Two tryptophans, a leucine and a methionine lie among charged side chains at this site on the SoxXA-binding protein from Gammaproteobacteria. The chemical problem for an antibody is to cover the greasy surface while leaving the nearby charges and backbone groups with either water or a suitable partner.

The target sequence is: MNRTRGTRLTLLLPCAVLALTMGQAQATTCDATASIDTATKAVSTAKKAGGEWRLIDKSTGSASQPISKLLKVAKKKLKAGESDEACRIAIKVAWAADMGLAQAKSQANAQPTY

The binder is an antibody Fv, starting from: VH: QVQLQESGPGLVKPSETLSLTCTVSGFSVRDFFWHWVRQAPGKGLEWLGVIAGIGNTSYNTPFTSRLTISVDTSKNQFSLKLSSVTAADTAVYYCARSDGKAFDHWGQGTLVTVSS VL: EIVLTQSPDFQSVTPKEKVTITCRASQSVGTNLHWYQQKPDQSPKLLIKHASTLESGIPSRFSGSGSGTDFTLTINSLEAEDAATYYCQQTGKYVPTFGQGTKLEIK

Co-folded model of the target and the binder:
């Protein structure tokens, strides 16, 4: 009963290739084009309200960037075929745009401080 | 592995300031959005506010005059201060992370009781 | 502010049955609707993001559907460990808001 598991599994491994293929076919649920379109509208609205945030994102190293610049990075990633990364950045940018808009609207309605 | 842990006093007197810190491990606070959410005993979840890692904040409307969220990147922490507390502020306070819109990691929560 | 209304508030369910929980938003939130599970004395745990995307590590018996204002969380073949309170959350408009919760108990 002292058989190596590797030898037995190696002889049967055609199933592992099929599993990886099936997993890849189910991998993505994000539409990068739609996410970028949503982010584009959200950034435009936030900028008009004076609520454009800056973020740090790994796609631009350690320096903060305005979200309008990160949106351009997402578009470039999509054009390069990096749809998952484009989608990640676009979702982050849209979220920040929405929060920056909410912050700007709160400040516009606030009582003046003296 | 990303972990969030709330810390701070469990008892705060009325009219004083509730102060909590969330310690983050596994990721830099600079790279994500950080939230405070609370839950009064037997009640639902209430979002308080968010900080982006470079310091931008947005607060839920009822809290804009009393709530301050801040980040300390050197300690990899973010913090909550809620001033002028009453018994209505008694709740379990959670810190949470988002990378997009969903909150994918949560701290364990800490009960803060406001009582004389 | 977007109000999320869940149905039912409470449900007692036999193991292995199918459970459906609904969430209605007062205005369209697109697909920016997320589902969390909270067991007693625990923090919330993300189950479903963006209406229908299963979070990594969540059992496949959980699924989500819907867009706009009407959303559904489905538990196919309920297990005892699924006894918890379930919350929907929107992040599509204004500040994030949560539904009132649906408490699920095992008979």

All structures and outcomes here are computed rather than measured, with the effect of each substitution inferred from how a structure prediction model rates the interface. Numbering runs sequentially along each chain. Antibody residues are labelled heavy or light, and unlabelled residues belong to the target.

In the starting model, heavy F33 sits against W53, L55, K92, W95 and A96. Heavy H35, heavy K101, light T91 and light P96 also gather around W95, while the second heavy-chain loop, CDR-H2, reaches W53, M99 and Q103. Each round is compared with the parent sequence, meaning the best design up to that point.

Round 1 combines heavy K101F in CDR-H3 with light P96F in CDR-L3, and the result is expected to be a much weaker binder. Heavy K101 rests against W95 and forms a salt bridge with D98. Phenylalanine touches both, plus M99, but cannot pair with the charge. Light F96 keeps proline's contact with M99 but loses W95, and the antibody shifts on the target. Either substitution could be responsible, and neither is kept.

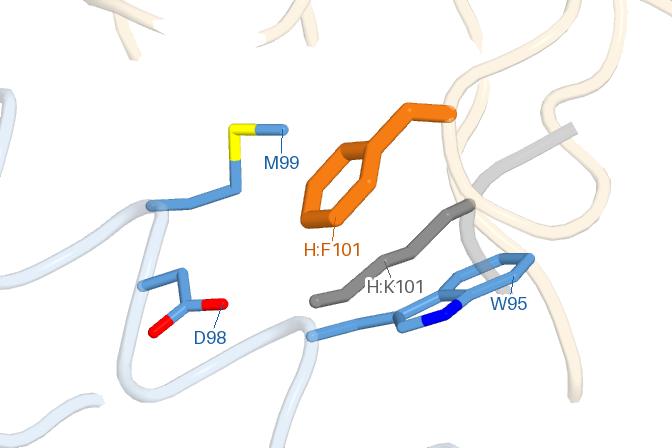
Heavy K101F beside W95, D98 and M99, with the old side chain in gray, the new one in orange and target residues in blue. Here and below, any dashes link polar atoms that lie close in one sampled model; a bond that most other predictions lack is treated as absent in the text.

Round 2 tries heavy D31E in CDR-H1 with light T91W in CDR-L3. This too is expected to bind far more weakly. The backbone hydrogen bond between heavy D31 and K92 disappears, and the longer glutamate finds no stable partner. Light W91 meets M99, where threonine met W95. The pose moves and heavy H35 also loses W95, suggesting that the bulky ring may not fit the original arrangement.

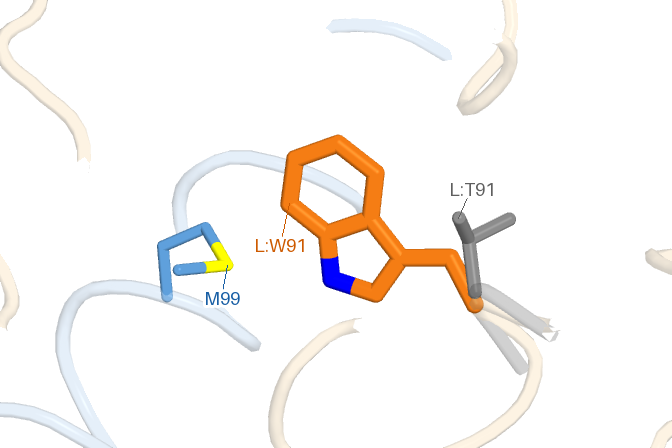
Light T91W near M99, with the old binder overlaid on the new pose.

In round 3, heavy D99Y in CDR-H3 and light T91I give a much weaker predicted binder. Heavy D99 lies at the edge of contact with the positive R88 and K92, whereas the neutral tyrosine only brushes R88. Light I91 still touches W95, but CDR-H1 loses its hydrogen bonds to S62 and K92. Removing a negative charge near basic residues may hurt, though the pair leaves the cause open.

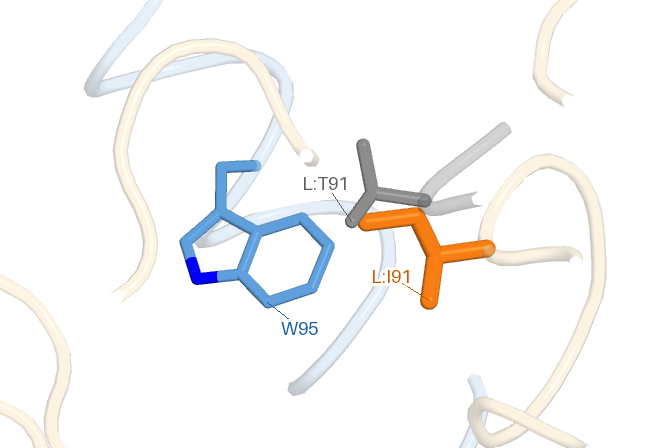
Light T91I next to W95.

Round 4 makes one substitution in CDR-H1, heavy F33M, and weaker binding is expected. Methionine retains L55 and A96 but gives up W53, K92 and W95. New contacts from light Y94 to M99 and A102 do not make up the difference. Hydrophobicity alone seems insufficient here, probably because a thin, flexible chain cannot cover what a broad ring does.

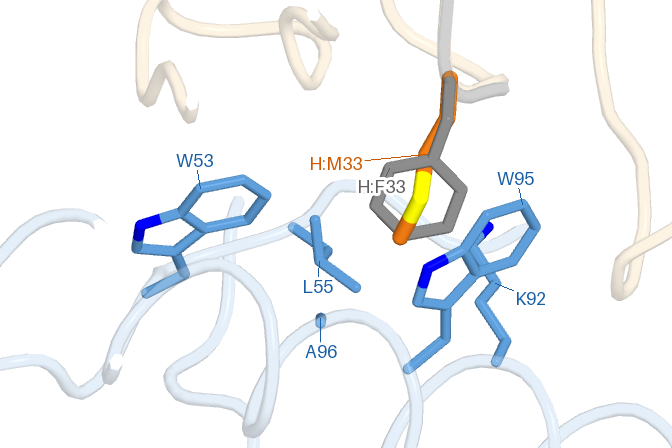
Heavy F33M among W53, L55, K92, W95 and A96.

Heavy T57Q in CDR-H2 joins light P96Y in round 5, for a variant expected to be a weaker binder. The hydrogen bond from heavy position 57 to Q103 survives, as it uses the antibody's backbone. Light Y96 holds on to W95 and M99 and adds a hydrogen bond to W95. However, the pose shifts, heavy W47 leaves M99, and the salt bridge from heavy K101 to D98 breaks. Those losses may outweigh the local gain.

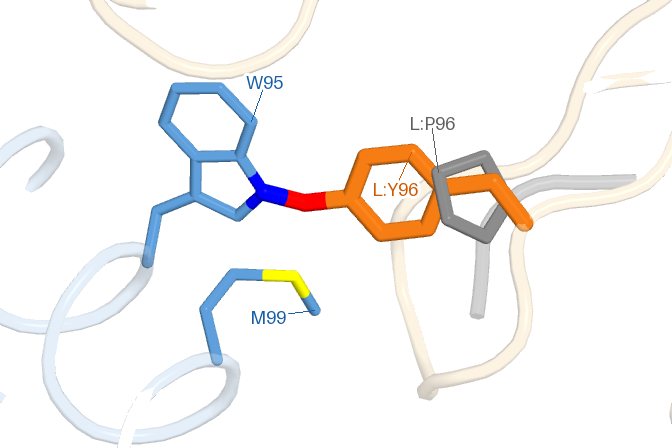
Light P96Y with W95 and M99, the old binder superimposed on the new pose.

Round 6 tests heavy R30S in CDR-H1, and predicted binding is about the same. Arginine lies against I56 and hydrogen bonds to the backbone of S62, while serine merely grazes I56. The arginine's contacts apparently add little, perhaps because holding a long, flexible side chain still has its own cost. The parent sequence stays as it is.

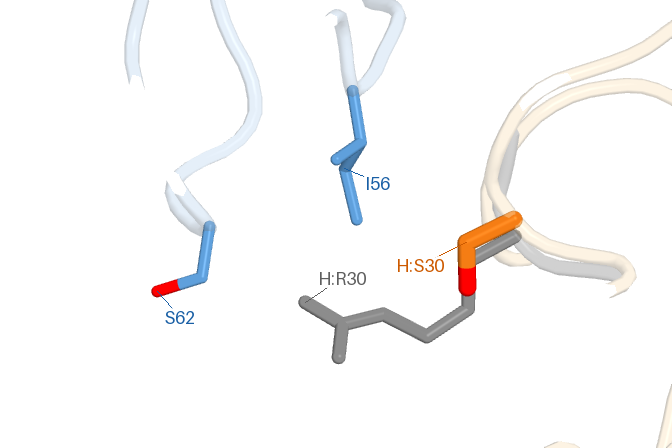
Heavy R30S alongside I56 and S62.

Round 7 pairs heavy A52R in CDR-H2 with heavy G100I in CDR-H3. A far weaker binder is expected. In the parent sequence, the alanine tucks against W53 and the glycine skims I91 and W95. The variant cannot be placed reliably on the target, so its contacts are unknown. Crowding is plausible when two tiny residues become large ones.

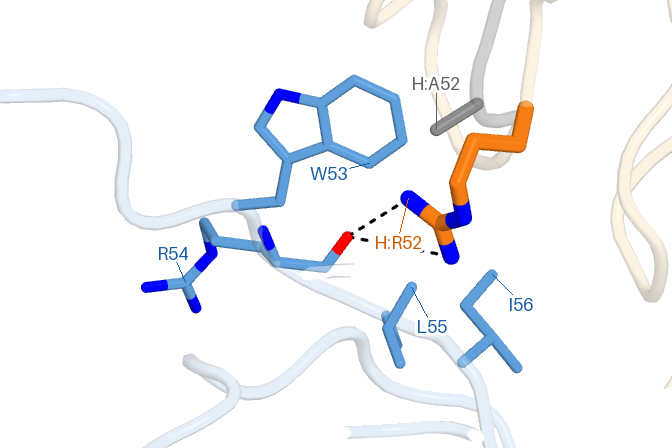
Heavy A52R and the target stretch W53, R54, L55 and I56.

With heavy S98W in CDR-H3 and light T91M, round 8 yields a weaker predicted binder. The serine hardly reaches W95, while tryptophan presses against both W95 and K92, and light M91 keeps its predecessor's contact with W95. Yet heavy K101 loses both its packing against W95 and its salt bridge to D98. The added bulk may be displacing a useful neighbour.

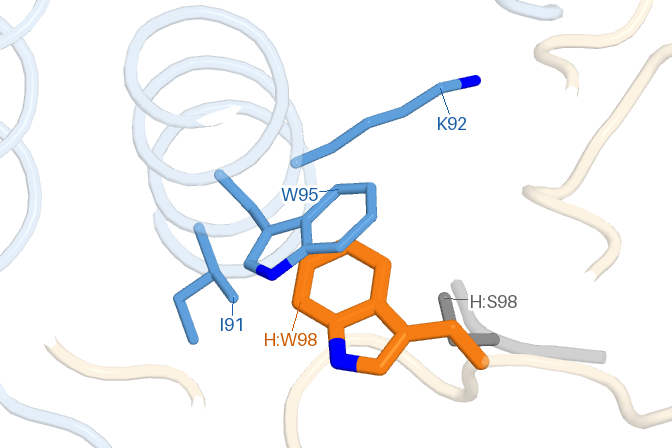
Heavy S98W beside I91, K92 and W95.

Round 9 introduces heavy F33K, which is expected to make a much weaker binder. The phenylalanine's seat between W53 and W95 gives way to a model with no dependable binding position. A likely reason is that lysine removes the ring and brings a charge to a largely nonpolar spot, close to the already positive K92.

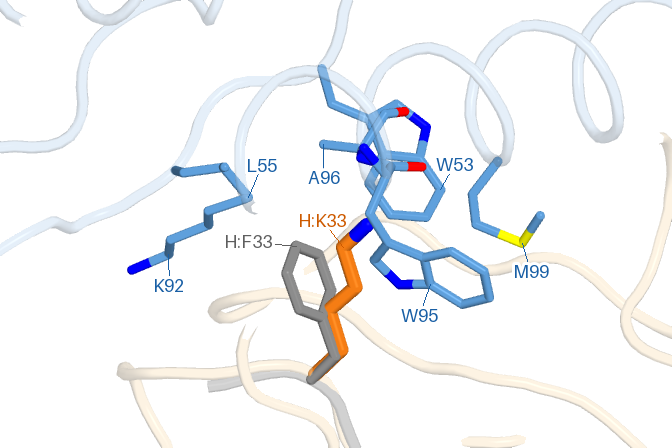
Heavy F33K with W53, L55, K92, W95, A96 and M99, the variant overlaid on the earlier design's pose.

Round 10 combines heavy R30L with light Y94G in CDR-L3, and this variant is expected to be a stronger binder. Leucine keeps a nonpolar contact with I56 without the hydrogen bond to S62. Light position 94 only brushes M99, before and after. Elsewhere, heavy V50 gains W95 and heavy D31 loses its hydrogen bond to K92. These contacts do not clearly explain the gain, and neither substitution can claim it alone. Both enter the parent sequence.

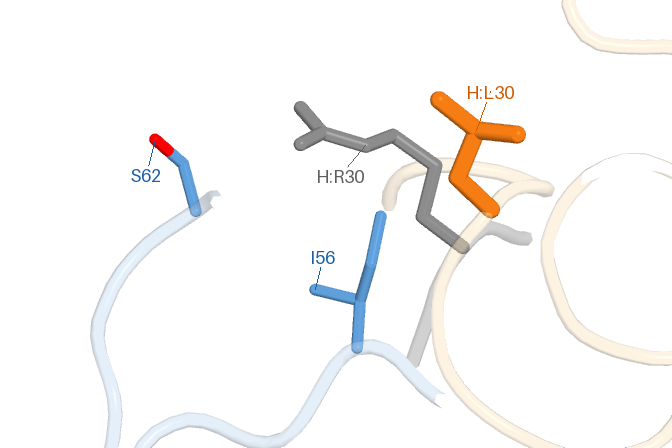
Heavy R30L near I56 and S62.

In round 11, heavy L30V comes with heavy F33T, and expected binding is far weaker. The parent sequence's leucine touches I56 and its phenylalanine spans W53 and W95, but the variant has no trustworthy pose to compare. Given the earlier substitutions at heavy F33, the small, polar threonine is the likelier culprit, although valine may contribute.

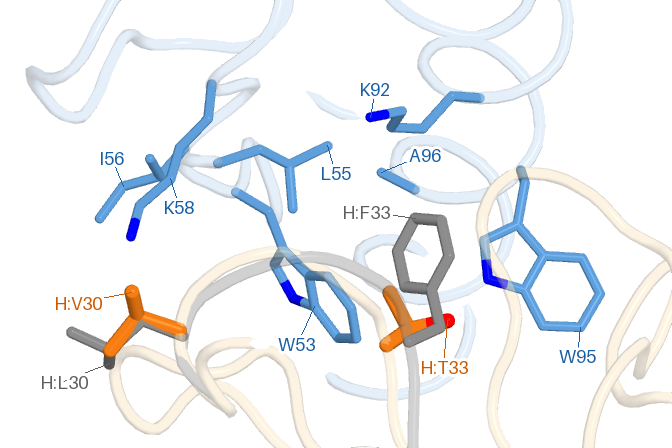
Heavy F33T and heavy L30V with W53, L55, I56, K58, K92, W95 and A96.

Round 12 makes two substitutions in CDR-H1, heavy F33L and heavy H35E. The prediction is a much weaker binder. Of the phenylalanine's partners, leucine retains only W95. Glutamate replaces histidine's packing against W95 with a hydrogen bond, and heavy S98 also bonds to that tryptophan, while heavy N56 loses its bond to the R54 backbone. The new polar contacts seem a poor trade for the lost packing, and partly burying a carboxylate may add to the cost.

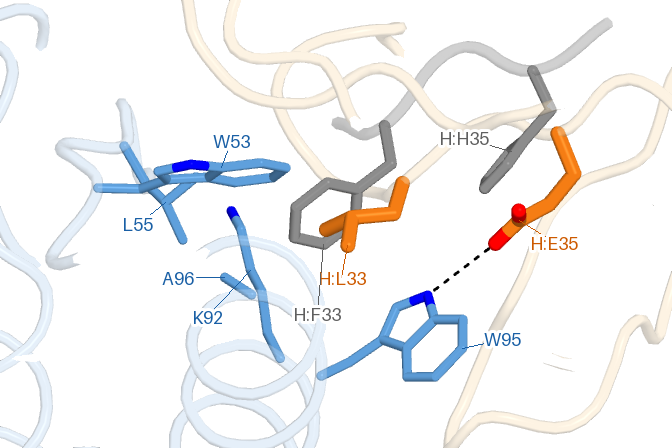
Heavy F33L and heavy H35E facing W53, L55, K92, W95 and A96.

Light P96L, alone in round 13, is expected to give a weaker binder. Leucine touches W95 and M99 just as proline does, so the contacts offer no explanation. Proline's compact ring may fit better or hold CDR-L3 in a useful shape. Either idea agrees with the paired rounds that put phenylalanine and tyrosine here.

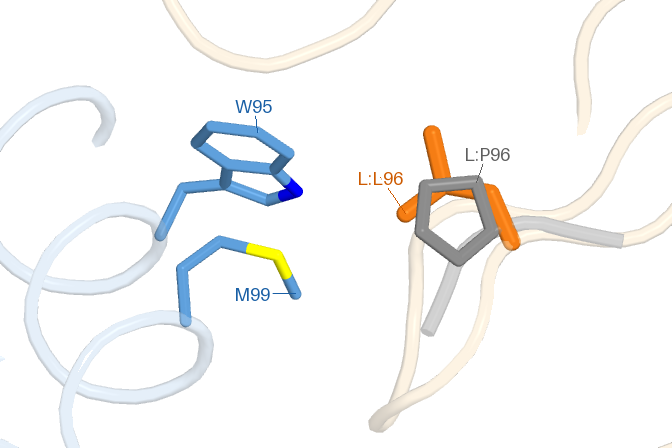
Light P96L against W95 and M99.

Round 14 turns to heavy I54T in CDR-H2, and a stronger binder is expected. Although this isoleucine touches the target in the starting model, it has no consistent contact in the current parent sequence. Threonine settles against R54, L55 and I56 and hydrogen bonds to the R54 backbone. A small side chain offering both a hydroxyl and a methyl appears well suited to a loop with accessible backbone beside nonpolar side chains. The substitution is carried forward.

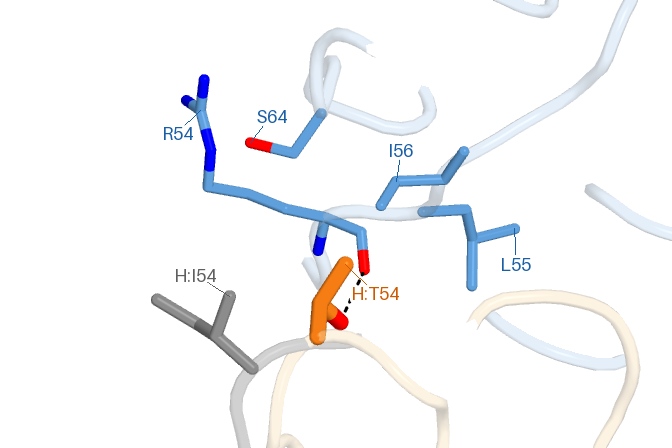
Heavy I54T beside R54, L55, I56 and S64.

Round 15 places light T53F in CDR-L2, leaving predicted binding essentially unchanged. Threonine makes glancing contact with A27 and T28, while phenylalanine lies against T28 and T29. These small, polar residues may offer a ring little useful surface to bury. The substitution is not kept.

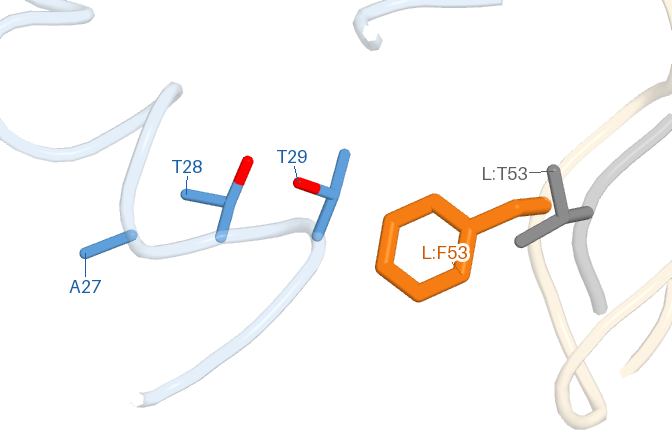
Light T53F near A27, T28 and T29.

Round 16 couples heavy L30R with heavy S58F in CDR-H2. Together they are expected to make a stronger binder. The restored arginine touches I56, as leucine does. Heavy F58 gives up serine's contact with W53 and its hydrogen bond to the M99 backbone, and instead lies along the helix over M99, A102 and Q103. Meanwhile heavy D99 gains a salt bridge to R88, though it also approaches the like-charged D57. Covering the helix with a ring is a plausible benefit, but its effect is not isolated. Both substitutions join the parent sequence.

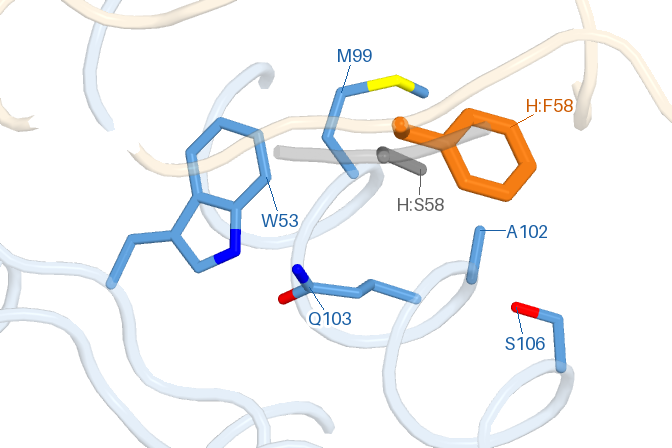
Heavy S58F with W53, M99, A102, Q103 and S106.

Round 17 tests heavy F33V, and the variant is expected to be a far weaker binder. Valine reaches W95 but loses W53, L55, K92 and A96. Farther away, heavy F58 loses M99. The short, branched side chain seems unable to fill the ring's space, and the parent sequence stands.

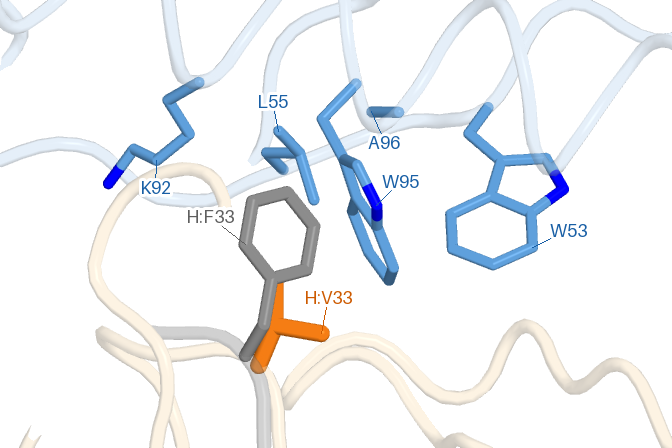
Heavy F33V among W53, L55, K92, W95 and A96.

The best design in the series is the one from round 16, expected to be a much stronger binder than the start. It carries heavy I54T, heavy S58F and light Y94G, with heavy position 30 back at its original arginine.

Its sequence is: VH: QVQLQESGPGLVKPSETLSLTCTVSGFSVRDFFWHWVRQAPGKGLEWLGVIAGTGNTFYNTPFTSRLTISVDTSKNQFSLKLSSVTAADTAVYYCARSDGKAFDHWGQGTLVTVSS VL: EIVLTQSPDFQSVTPKEKVTITCRASQSVGTNLHWYQQKPDQSPKLLIKHASTLESGIPSRFSGSGSGTDFTLTINSLEAEDAATYYCQQTGKGVPTFGQGTKLEIK

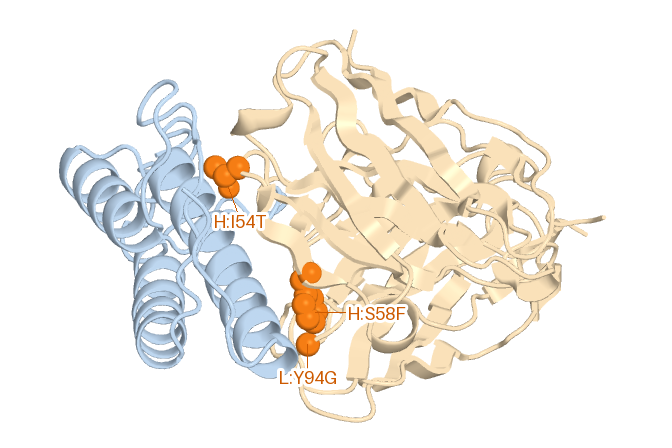
The whole final complex, with the target in pale blue, the binder in pale orange and side chains that differ from the start as orange spheres.

For this target, the predictions most clearly favor phenylalanine at heavy position 33, bridging W53 and W95. Methionine, lysine and valine each weaken predicted binding on their own, and pairs containing threonine or leucine also fare badly. Around that ring, the favored residues are proline at light position 96 against W95, and threonine at heavy position 54, where a small hydrogen-bonding side chain can reach the R54 backbone.

With less certainty, because the evidence comes from pairs, the predictions favor an aromatic ring at heavy position 58 over M99, A102 and Q103, glycine at light position 94, and complementary charges at the rim: heavy K101 facing D98, and heavy D99 facing R88 and K92. Heavy position 30 and light position 53 look more forgiving. The changes to avoid are removing the heavy F33 ring and, apparently, adding bulk close to the target's tryptophans, at heavy positions 52, 98 and 100 or light positions 91 and 96, where a new contact can come at the expense of existing ones.